The target is an HTH domain-containing protein from Archaea, possibly one domain of a longer chain. The binder is a minibinder of 79 residues. No bench data stand behind what follows: structures and binding effects alike are computed predictions.

Target sequence: MRTKQHKDMKKLVENMLSGSIPENAMIFLNADDIPEVFTKQRLALIRKIHEGHPESIQALADALGRKKQAVHRDLKLLLGHNVVGLEKKGREVVPTVTKEYIYVPLMT

Starting binder sequence: MKKTIRFKVKNPEDGLLQVIVEVDGKEVFVFFLIYPPKNAEEAVKLVIKKFGKLPEEGEVYVLEGEGDEVEEEIEFELE

A model of the two together, with the target as the first chain:
């Protein structure tokens, strides 16, 4: 396969090798650490926020069939990693998503 | 100098589609897609779009499937 967009592919490779990361990417230096943050339950939670746009933490918990306290604990952890956001709207707290990709550099 | 770039797409487990980038046969980084697109070709296009521009024709071939790997050779020069 040959490329006619030599400049674009060069920039892509340079960005990848330099570690230039889009703002909506989360970086891990070791892929083995990803499951500690992105458990199956937390992935389902993140995807439910993205797909369902729940209007509150309780609405999210109901949609997941999980206890509100457990959902809030996951949201707090994900907030600390800047994977989700929490926005106050009146009496309710509305979860949002802020990351789309996980990036792992494999070269030192 | 010419470099060979290959994109490998794997869906090894539980929802995190992987796009592995090889340069000259060495894996240099991997993307995991939280919201996987409909197929492996779209996954590679998304990665290229976020880090560069996707050429309109013929540069990337991606195979979708468990255990399958897609290799695309892309020549470029590093400065």
């Amino acid at each position: 396969m040959r490329t006619k967009q030599h400049k674009d592919m060069k920039k892509l490779v340079e960005n990848m090798l330099s570690g230039s990361i889009p703002e909506n990417a989360m970086i891990f230096l070791n892929a083995d650490d990803i499951p500690e943050v992105f458990t199956k339950q937390r992935l389902a939670l993140i995807r439910k926020i993205h797909e369902g746009h729940p209007e509150s933490i309780q609405a999210l918990a109901d949609a997941l069939g999980r206890k509100k306290q457990a959902v809030h604990r996951d949201l707090k952890l994900l907030l600390g990693h800047n994977v989700v956001g929490l926005e106050k709207k009146g009496r309710e707290v509305v979860p949002t998503v802020t990351k789309e990709y996980i990036y792992v550099p494999l070269m030192t | 100098m010419k470099k060979t770039i290959r994109f490998k797409v794997k869906n090894p487990e539980d929802g995190l589609l992987q796009v592995i980038v090889e340069v000259d046969g060495k894996e240099v980084f991997v993307f995991f897609l939280i919201y996987p697109p409909k197929n492996a070709e779209e996954a590679v296009k998304l990665v290229i779009k976020k880090f560069g521009k996707l050429p309109e024709e013929g540069e990337v071939y991606v195979l979708e499937g468990e255990g399958d790997e897609v290799e695309e050779e892309i020549e470029f020069e590093l400065e």

The starting design lies against a target strand and the helices beside it. Its third strand runs along the target strand, where Val28, Val30, Phe32 and Ile34 of the binder make backbone hydrogen bonds with Leu106, Val104, Ile102 and Glu100 of the target. Side chains fill in around this seam. Binder Phe29 and Phe31 meet target Tyr103, and binder Leu33 meets target Tyr101. At one end, binder Leu16, Ile34 and Tyr35 sit among target Phe38, Leu43, Ile46, Arg47 and His50. At the other, the binder's helix places Ile48 and Phe51 near target Leu12, Met16, Ile21 and Pro22. The rim is more polar, with binder Glu77 and Glu79 near target His6 and Lys10.

Each candidate below changes the best design so far, called the template.

## Candidate 1: E59A

Provided E59A is present, the binder's hold on the target is predicted to stay about the same, and the template is kept. Glu59 sits on the binder's fourth strand, where it only grazes target Met1 and Thr3. The model does not place Ala59 with confidence, so its new contacts cannot be read. The substitution removes a negative charge, but from a spot with little contact to lose, which probably explains the small effect.

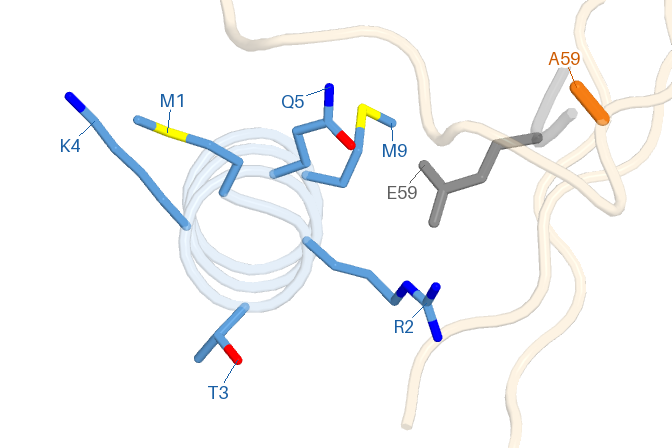
Close-up of E59A near target Met1, Thr3 and Lys4, with the old side chain in gray, the new one in orange and the target's residues in blue. Throughout, dashed lines are the polar contacts of just the one model drawn; the text follows the consensus of the predictions, so the two can differ.

## Candidate 2: K53G

With K53G tried, binding to the target holds about steady, per the model; the template stays. Lys53 lies in a loop after the binder's helix and rests against target Asp8, its opposite in charge. Gly53 has no side chain and merely brushes Asp8. Elsewhere, binder Glu56 now reaches target Lys4, while binder Phe51 loses target Met16. The new pairing of opposite charges at Glu56 and Lys4 may offset some of what is lost.

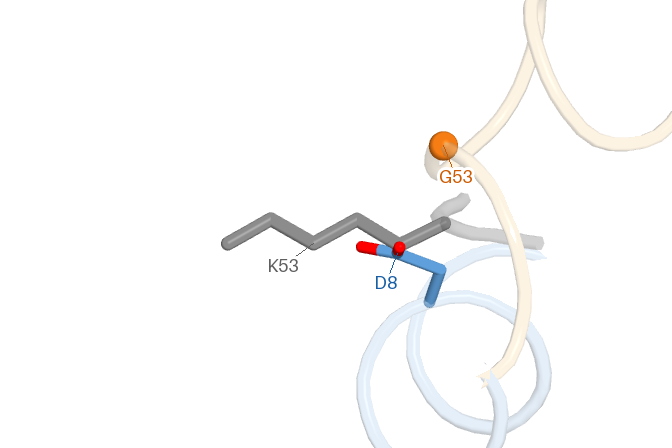
Close-up of K53G beside target Asp8.

## Candidate 3: E77Q

E77Q in the binder is likely on par with the template, which is retained. Glu77 is on the fifth strand, near the rim, and its backbone hydrogen-bonds to target His6. Gln77 is similar in size but uncharged, and its placement is uncertain. Since the original bond comes from the backbone rather than the side chain, the loss of charge may matter little here.

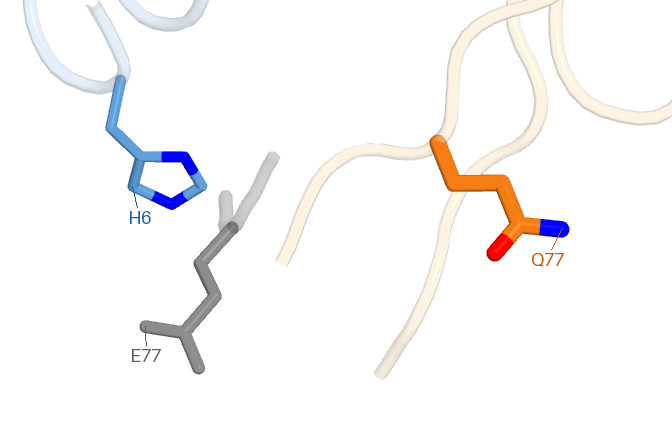
Close-up of E77Q near target His6, with the variant laid onto the earlier design's pose.

## Candidate 4: F29M + F51V + F76K

Provided F29M, F51V and F76K are present together, the predicted hold on the target stays about the same. The template does not change. On strand three, Phe29 touches target Met16 and Tyr103; Met29 keeps Tyr103 and exchanges Met16 for Leu17. On the helix, Phe51 covers target Leu12, Met16, Ile21 and Pro22 and makes a backbone hydrogen bond to Asn15, whereas the smaller Val51 keeps only Leu12. On strand five, Phe76 rests on target Val13, and Lys76 finds no lasting partner. So many lost contacts would suggest a weaker binder, and the contacts do not explain why the prediction stays level.

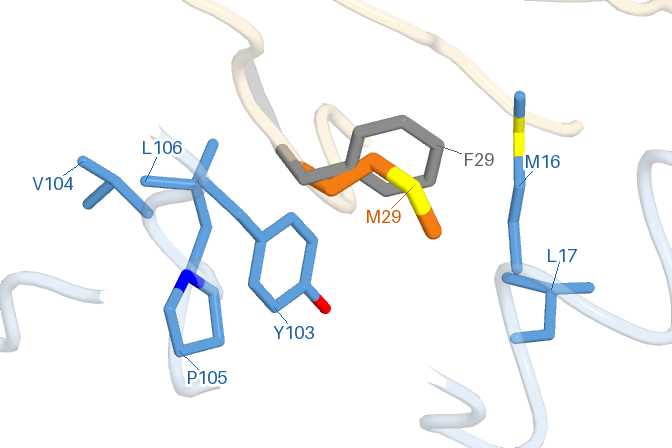
Close-up of F29M near target Met16, Leu17 and Tyr103.

## Candidate 5: I34P + P36K + L46F

With I34P, P36K and L46F tried together, binding drops, per the model, and the template is kept. Ile34 is an anchor in the loop after strand three: it packs against target Phe38, Lys99, Glu100 and Ile102, and its backbone hydrogen-bonds to Arg47 and Glu100. Pro36 only skims target Arg47, and Leu46 on the helix only skims Tyr101. None of the three new residues is placed confidently. Disturbing the anchor at 34 is a plausible cause, but the three substitutions cannot be separated.

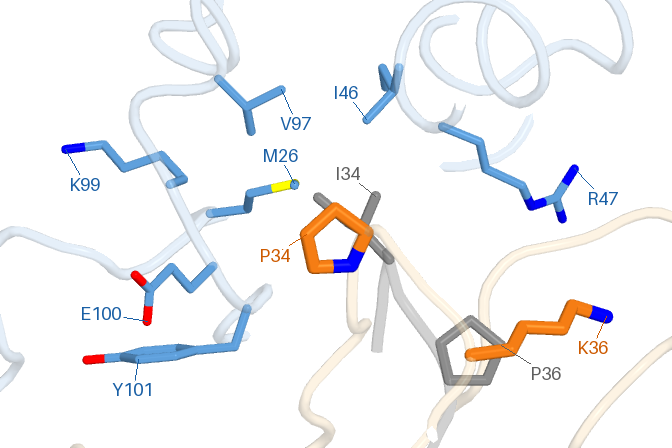
Close-up of I34P and P36K near target Arg47, Lys99, Glu100 and Tyr101.

## Candidate 6: K50E

K50E in the binder likely makes a better binder than the template, so this design becomes the new template. Residue 50 is on the helix, facing target Tyr101. Lys50 packs on that tyrosine; Glu50 does too, and adds a hydrogen bond to target Asn24. The charge flips from positive to negative, yet the old contact survives. The added polar bond is the likeliest reason for the gain.

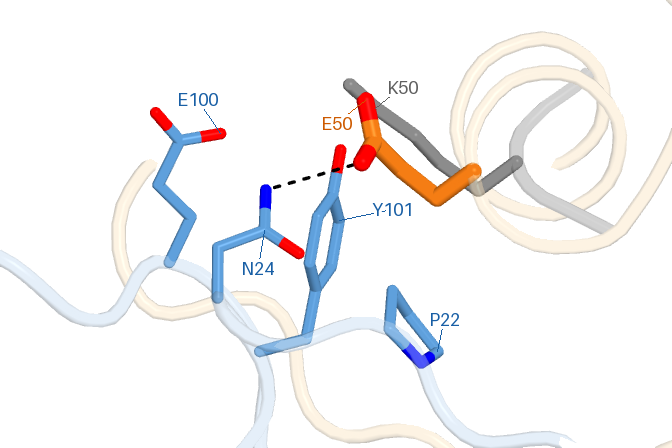
Close-up of K50E near target Asn24 and Tyr101.

## Candidate 7: V28K

Provided V28K is present, the binder's hold on the target is expected to loosen, so the template stays. Val28 sits on strand three, pairing through its backbone with target Leu106 while its side chain rests on Met107. Lys28 keeps the backbone pairing but loses Met107. Farther off, binder Glu50 gains target Pro22 and Phe51 loses Met16. A charged lysine is probably a poor substitute for valine beside nonpolar methionine.

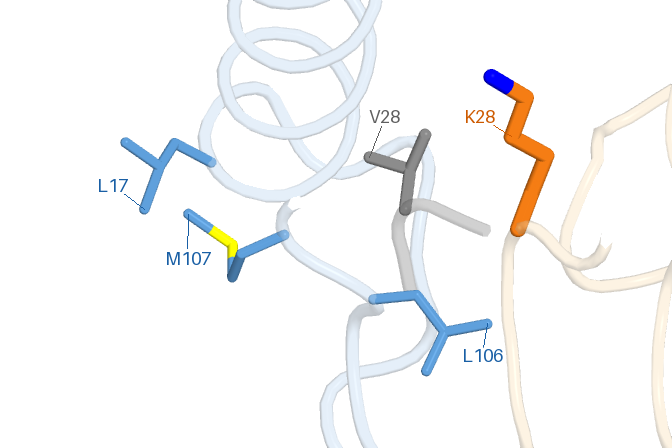
Close-up of V28K near target Leu106 and Met107.

## Candidate 8: L16Y

With L16Y tried, binding to the target falls sharply, per the model. The template is unchanged. Leu16, in an early loop of the binder, nestles against target Leu43 and Ile102, both nonpolar. The model finds no reliable position for Tyr16, so its contacts stay unknown. Tyrosine is bulkier than leucine and carries a polar hydroxyl, and it may simply not suit this greasy spot.

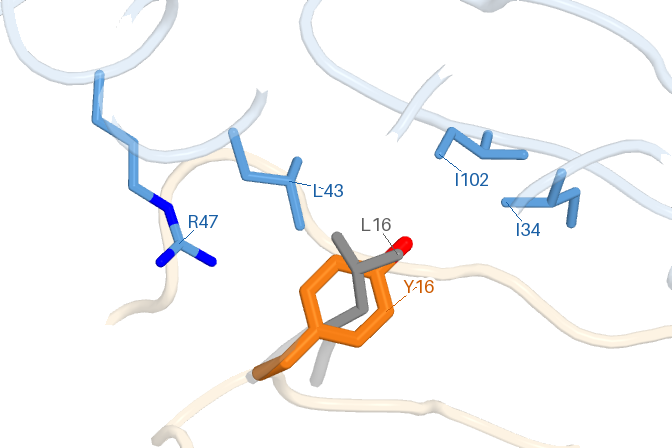
Close-up of L16Y near target Leu43 and Ile102.

## Candidate 9: L33F

L33F in the binder is likely an improvement on the template and is carried forward as the new one. Leu33, on strand three, packs on target Tyr101, and Phe33 packs on the same residue. The partner is unchanged, but the side chain is now larger and aromatic. A ring against a ring is a favorable match, which may account for the predicted gain.

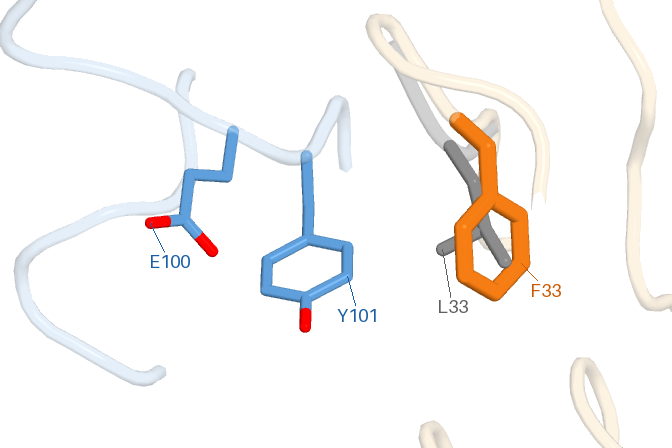
Close-up of L33F near target Glu100 and Tyr101.

## Candidate 10: F32Y

Provided F32Y is present, the hold on the target is predicted to remain about the same, and the template is kept. Phe32 sits mid-strand, packing on target Ile34, Ile102 and Val104 and pairing through its backbone with Ile102. Tyr32 repeats every one of these contacts. The two side chains differ only by a hydroxyl group, so a level result is unsurprising.

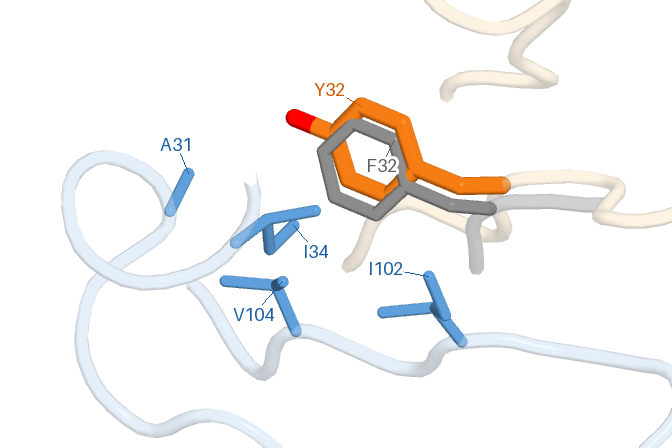
Close-up of F32Y near target Ile34, Ile102 and Val104.

## Candidate 11: E27L + Y35V + F76L

With E27L, Y35V and F76L tried together, binding drops steeply, per the model; the template stays. Glu27 barely meets target Leu106, and Leu27 packs on it properly. Tyr35, in the loop after strand three, covers target Ile46, Arg47, His50 and Glu100. Val35 packs only on His50, though it gains a backbone hydrogen bond with Glu100. Phe76 rests on the target's Lys10 in this template, and Leu76 holds nothing steadily. Binder Ile34 picks up target Ile46 and Tyr101, and Glu50 picks up Pro22. The shrunken side chain at 35 is a reasonable suspect, but the trio was tested only as a set.

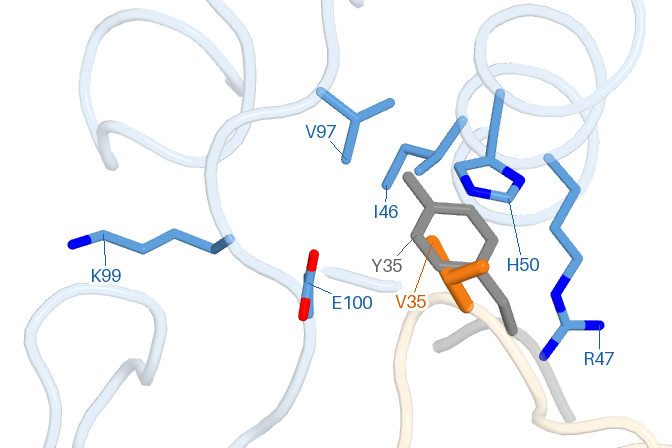
Close-up of Y35V near target Ile46, Arg47, His50 and Glu100.

## Candidate 12: I34R

I34R in the binder likely gives a far poorer binder than the template, which is retained. This is the loop anchor again, surrounded by target Phe38, Lys99, Glu100 and Ile102, with backbone hydrogen bonds to Arg47 and Glu100. Arg34 has no confident placement. It brings a positive charge close to target Arg47 and Lys99, which are also positive, and repulsion is a likely part of the problem.

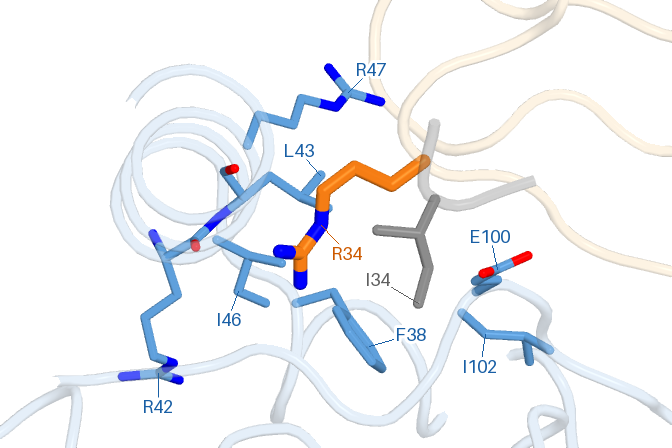
Close-up of I34R near target Phe38, Arg47, Glu100 and Ile102, with the variant laid onto the earlier design's pose.

## Candidate 13: D14N

Provided D14N is present, the binder's grip is predicted to hold about level, and the template remains. In the starting design, Asp14 forms a salt bridge with target Lys40, but in the current template it has no lasting contact. Asn14 just grazes target Lys40 and Leu43, while the neighboring Gly15 gains a backbone hydrogen bond to Arg47. Removing the negative charge probably costs little because the salt bridge is already absent.

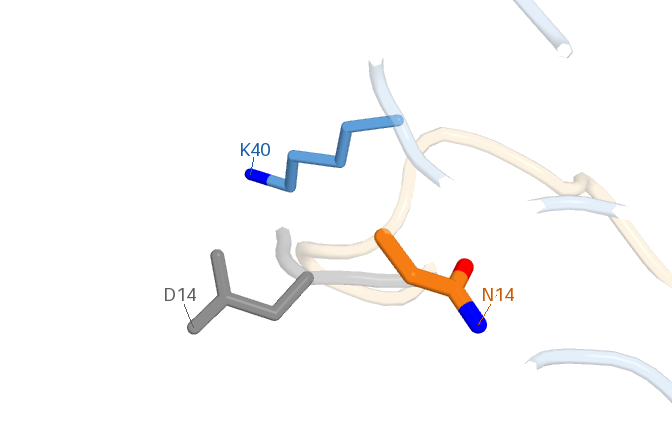
Close-up of D14N near target Lys40.

## Candidate 14: F29I

With F29I tried, binding to the target drops, per the model, so the template is kept. Phe29 on strand three packs on target Met16 and Tyr103, and so does Ile29. The listed change lies elsewhere: binder Ile5 loses target Val13. That lost nonpolar contact may contribute, but the contacts at position 29 itself do not explain the result.

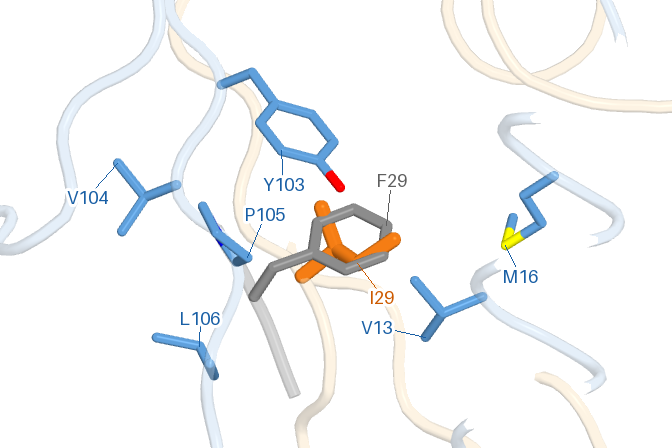
Close-up of F29I near target Val13, Met16 and Tyr103.

## Candidate 15: Y35H + I48A + L78V

Y35H, I48A and L78V together in the binder likely make a poorer binder than the template, which stays in place. His35 keeps target Ile46, Arg47 and His50 but gives up Tyr35's contact with Glu100. On the helix, Ile48 packs on target Met9, while Ala48 only touches Leu12 in passing. On strand five, Leu78 grazes the target's Lys10 and Val78 packs on it. Alanine offers much less nonpolar surface than isoleucine, a possible cause, though no single substitution can be blamed.

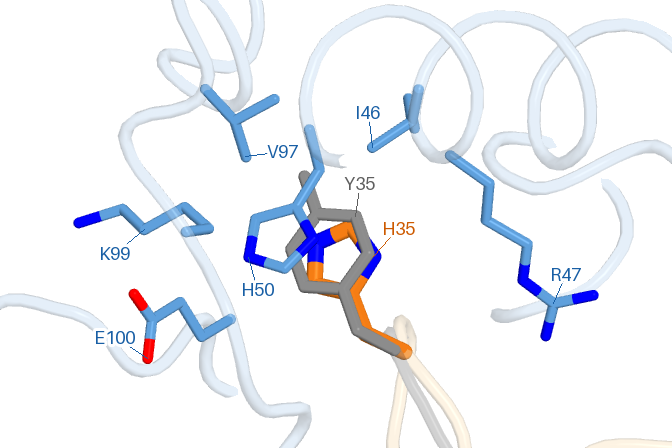
Close-up of Y35H near target Ile46, Arg47, His50 and Glu100.

## Candidate 16: I34L + Y35L + L78V

Provided I34L, Y35L and L78V are present together, the hold on the target is expected to loosen. The template is unchanged. Leu34 reproduces all of Ile34's contacts, backbone hydrogen bonds included. Leu35 keeps target Arg47, His50 and Glu100 but loses Ile46. Val78 has no steady contact, where Leu78 had only a glancing one with the target's Lys10. Binder Glu50 gains Pro22. The missing aromatic ring at 35 may matter, but the contacts shift too little to settle it.

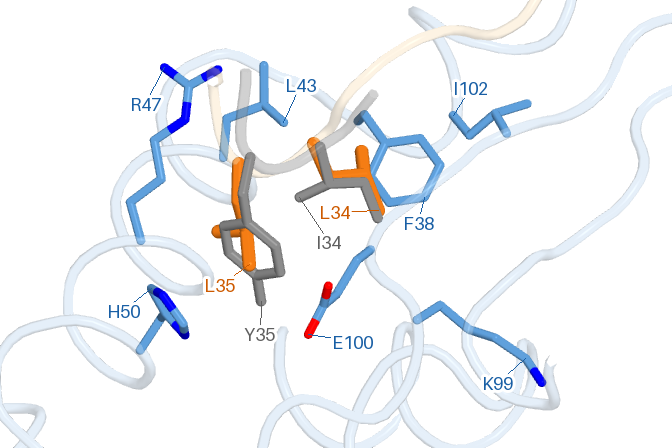
Close-up of I34L and Y35L near target Phe38, Arg47, His50, Glu100 and Ile102.

## Candidate 17: L16W + L54Y + P55N

With L16W, L54Y and P55N tried together, binding drops, per the model, and the template is retained. Leu16 packs on target Leu43 here; Trp16 reaches Ile34, Phe38, Leu43 and Ile102. Leu54 and Pro55, in the loop after the helix, both sit lightly at Asp8, and Pro55 also at Lys4. Tyr54 loses its contact, and Asn55 keeps only a light one with Asp8. Binder Pro36 gains target Arg47. The prediction worsens even though Trp16 touches more of the target. Its bulk may carry a cost the contacts do not show, but the other two substitutions could also be responsible.

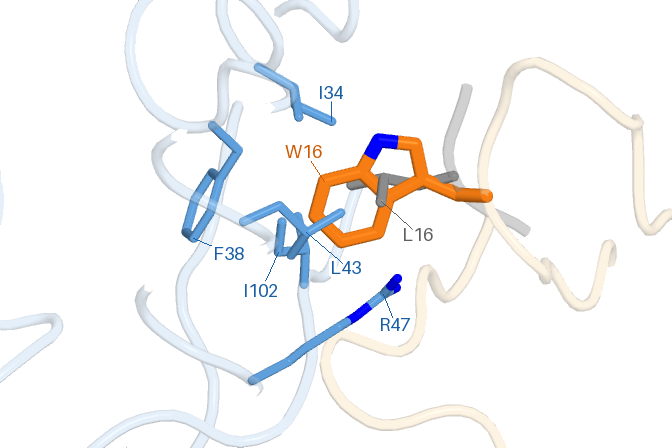
Close-up of L16W near target Ile34, Phe38, Leu43 and Ile102.

## Candidate 18: F31I + F32Y + F76L

F31I, F32Y and F76L together in the binder likely make a far better binder than the template, and the trio becomes the new template. Phe31 packs on target Tyr103; Ile31 packs on both Tyr101 and Tyr103. Tyr32 keeps all of Phe32's contacts. Leu76 loses the target's Lys10. The whole pose shifts as well, with binder Phe51 leaving target Leu12 and Met16 for Ala25 and Tyr101. F32Y alone was predicted neutral in this same template, so the gain seems to need F31I, F76L or some combination. The contacts do not say which.

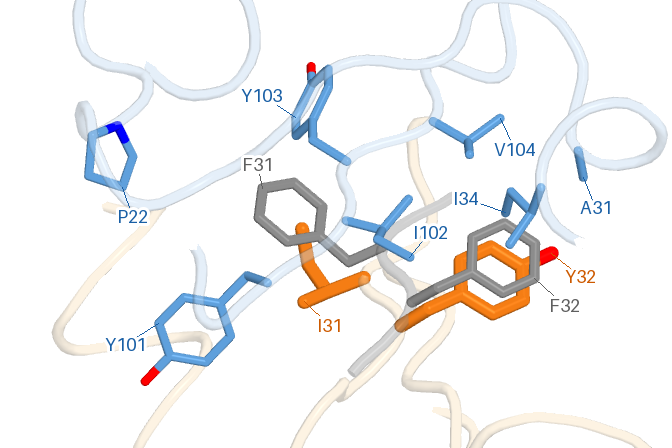
Close-up of F31I and F32Y near target Ile34, Tyr101, Ile102, Tyr103 and Val104.

## Candidate 19: V21M

Provided V21M is present, the binder's hold is predicted to stay about the same, and the template is kept. Val21, on strand two, only brushes target Met16. The longer Met21 packs on both Met16 and Leu17, and binder Glu27 gains Leu106. These additional nonpolar contacts bring no predicted benefit, and the contacts do not explain why.

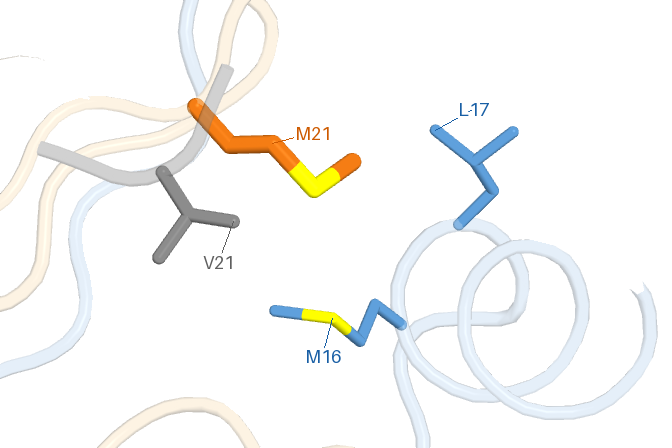
Close-up of V21M near target Met16 and Leu17.

## The best design

The overall best is candidate 18, which carries K50E, L33F, F31I, F32Y and F76L. It is predicted to bind far better than the starting design, and the model is confident of its interface.

Final binder sequence: MKKTIRFKVKNPEDGLLQVIVEVDGKEVFVIYFIYPPKNAEEAVKLVIKEFGKLPEEGEVYVLEGEGDEVEEEIELELE

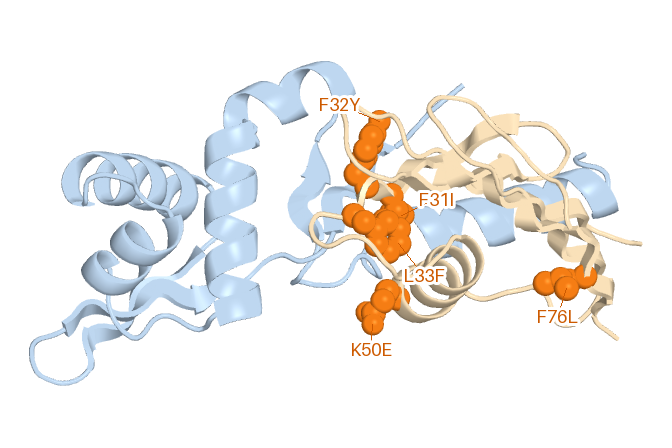
The whole final complex, with the target in pale blue, the binder in pale orange and the side chains that differ from the start as orange spheres.

## What this target wants from a binder

The predictions favor a binder strand that pairs with target residues 100 to 106 through its backbone, with side chains chosen to suit the target's tyrosines and nonpolar residues. At binder position 33, an aromatic phenylalanine against Tyr101 is favored over leucine. At 50, glutamate is favored over lysine, probably for its bond to Asn24. At 32, phenylalanine and tyrosine look interchangeable on their own. Isoleucine at 31 belongs to the most successful combination, but its own share is unproven.

Position 34 favors isoleucine. Arginine is predicted to be far worse there, and the sets containing proline or leucine also lose ground. Position 16 favors leucine: tyrosine is strongly disfavored, and tryptophan appears in a weaker set. Tyrosine looks best kept at 35, since valine, histidine and leucine all occur in sets that fall, though never alone. At 29, phenylalanine is favored over isoleucine, while methionine is tolerated within one neutral set.

The predictions advise against placing a positive charge at 34, near Arg47 and Lys99, or at 28, beside Met107. The rim is more forgiving: single changes at 14, 53, 59 and 77 make little predicted difference. Finally, contact counting is an unreliable guide. Added contacts at 16 and 21 bring no predicted gain, so a new side chain has to suit its surroundings as well as reach them.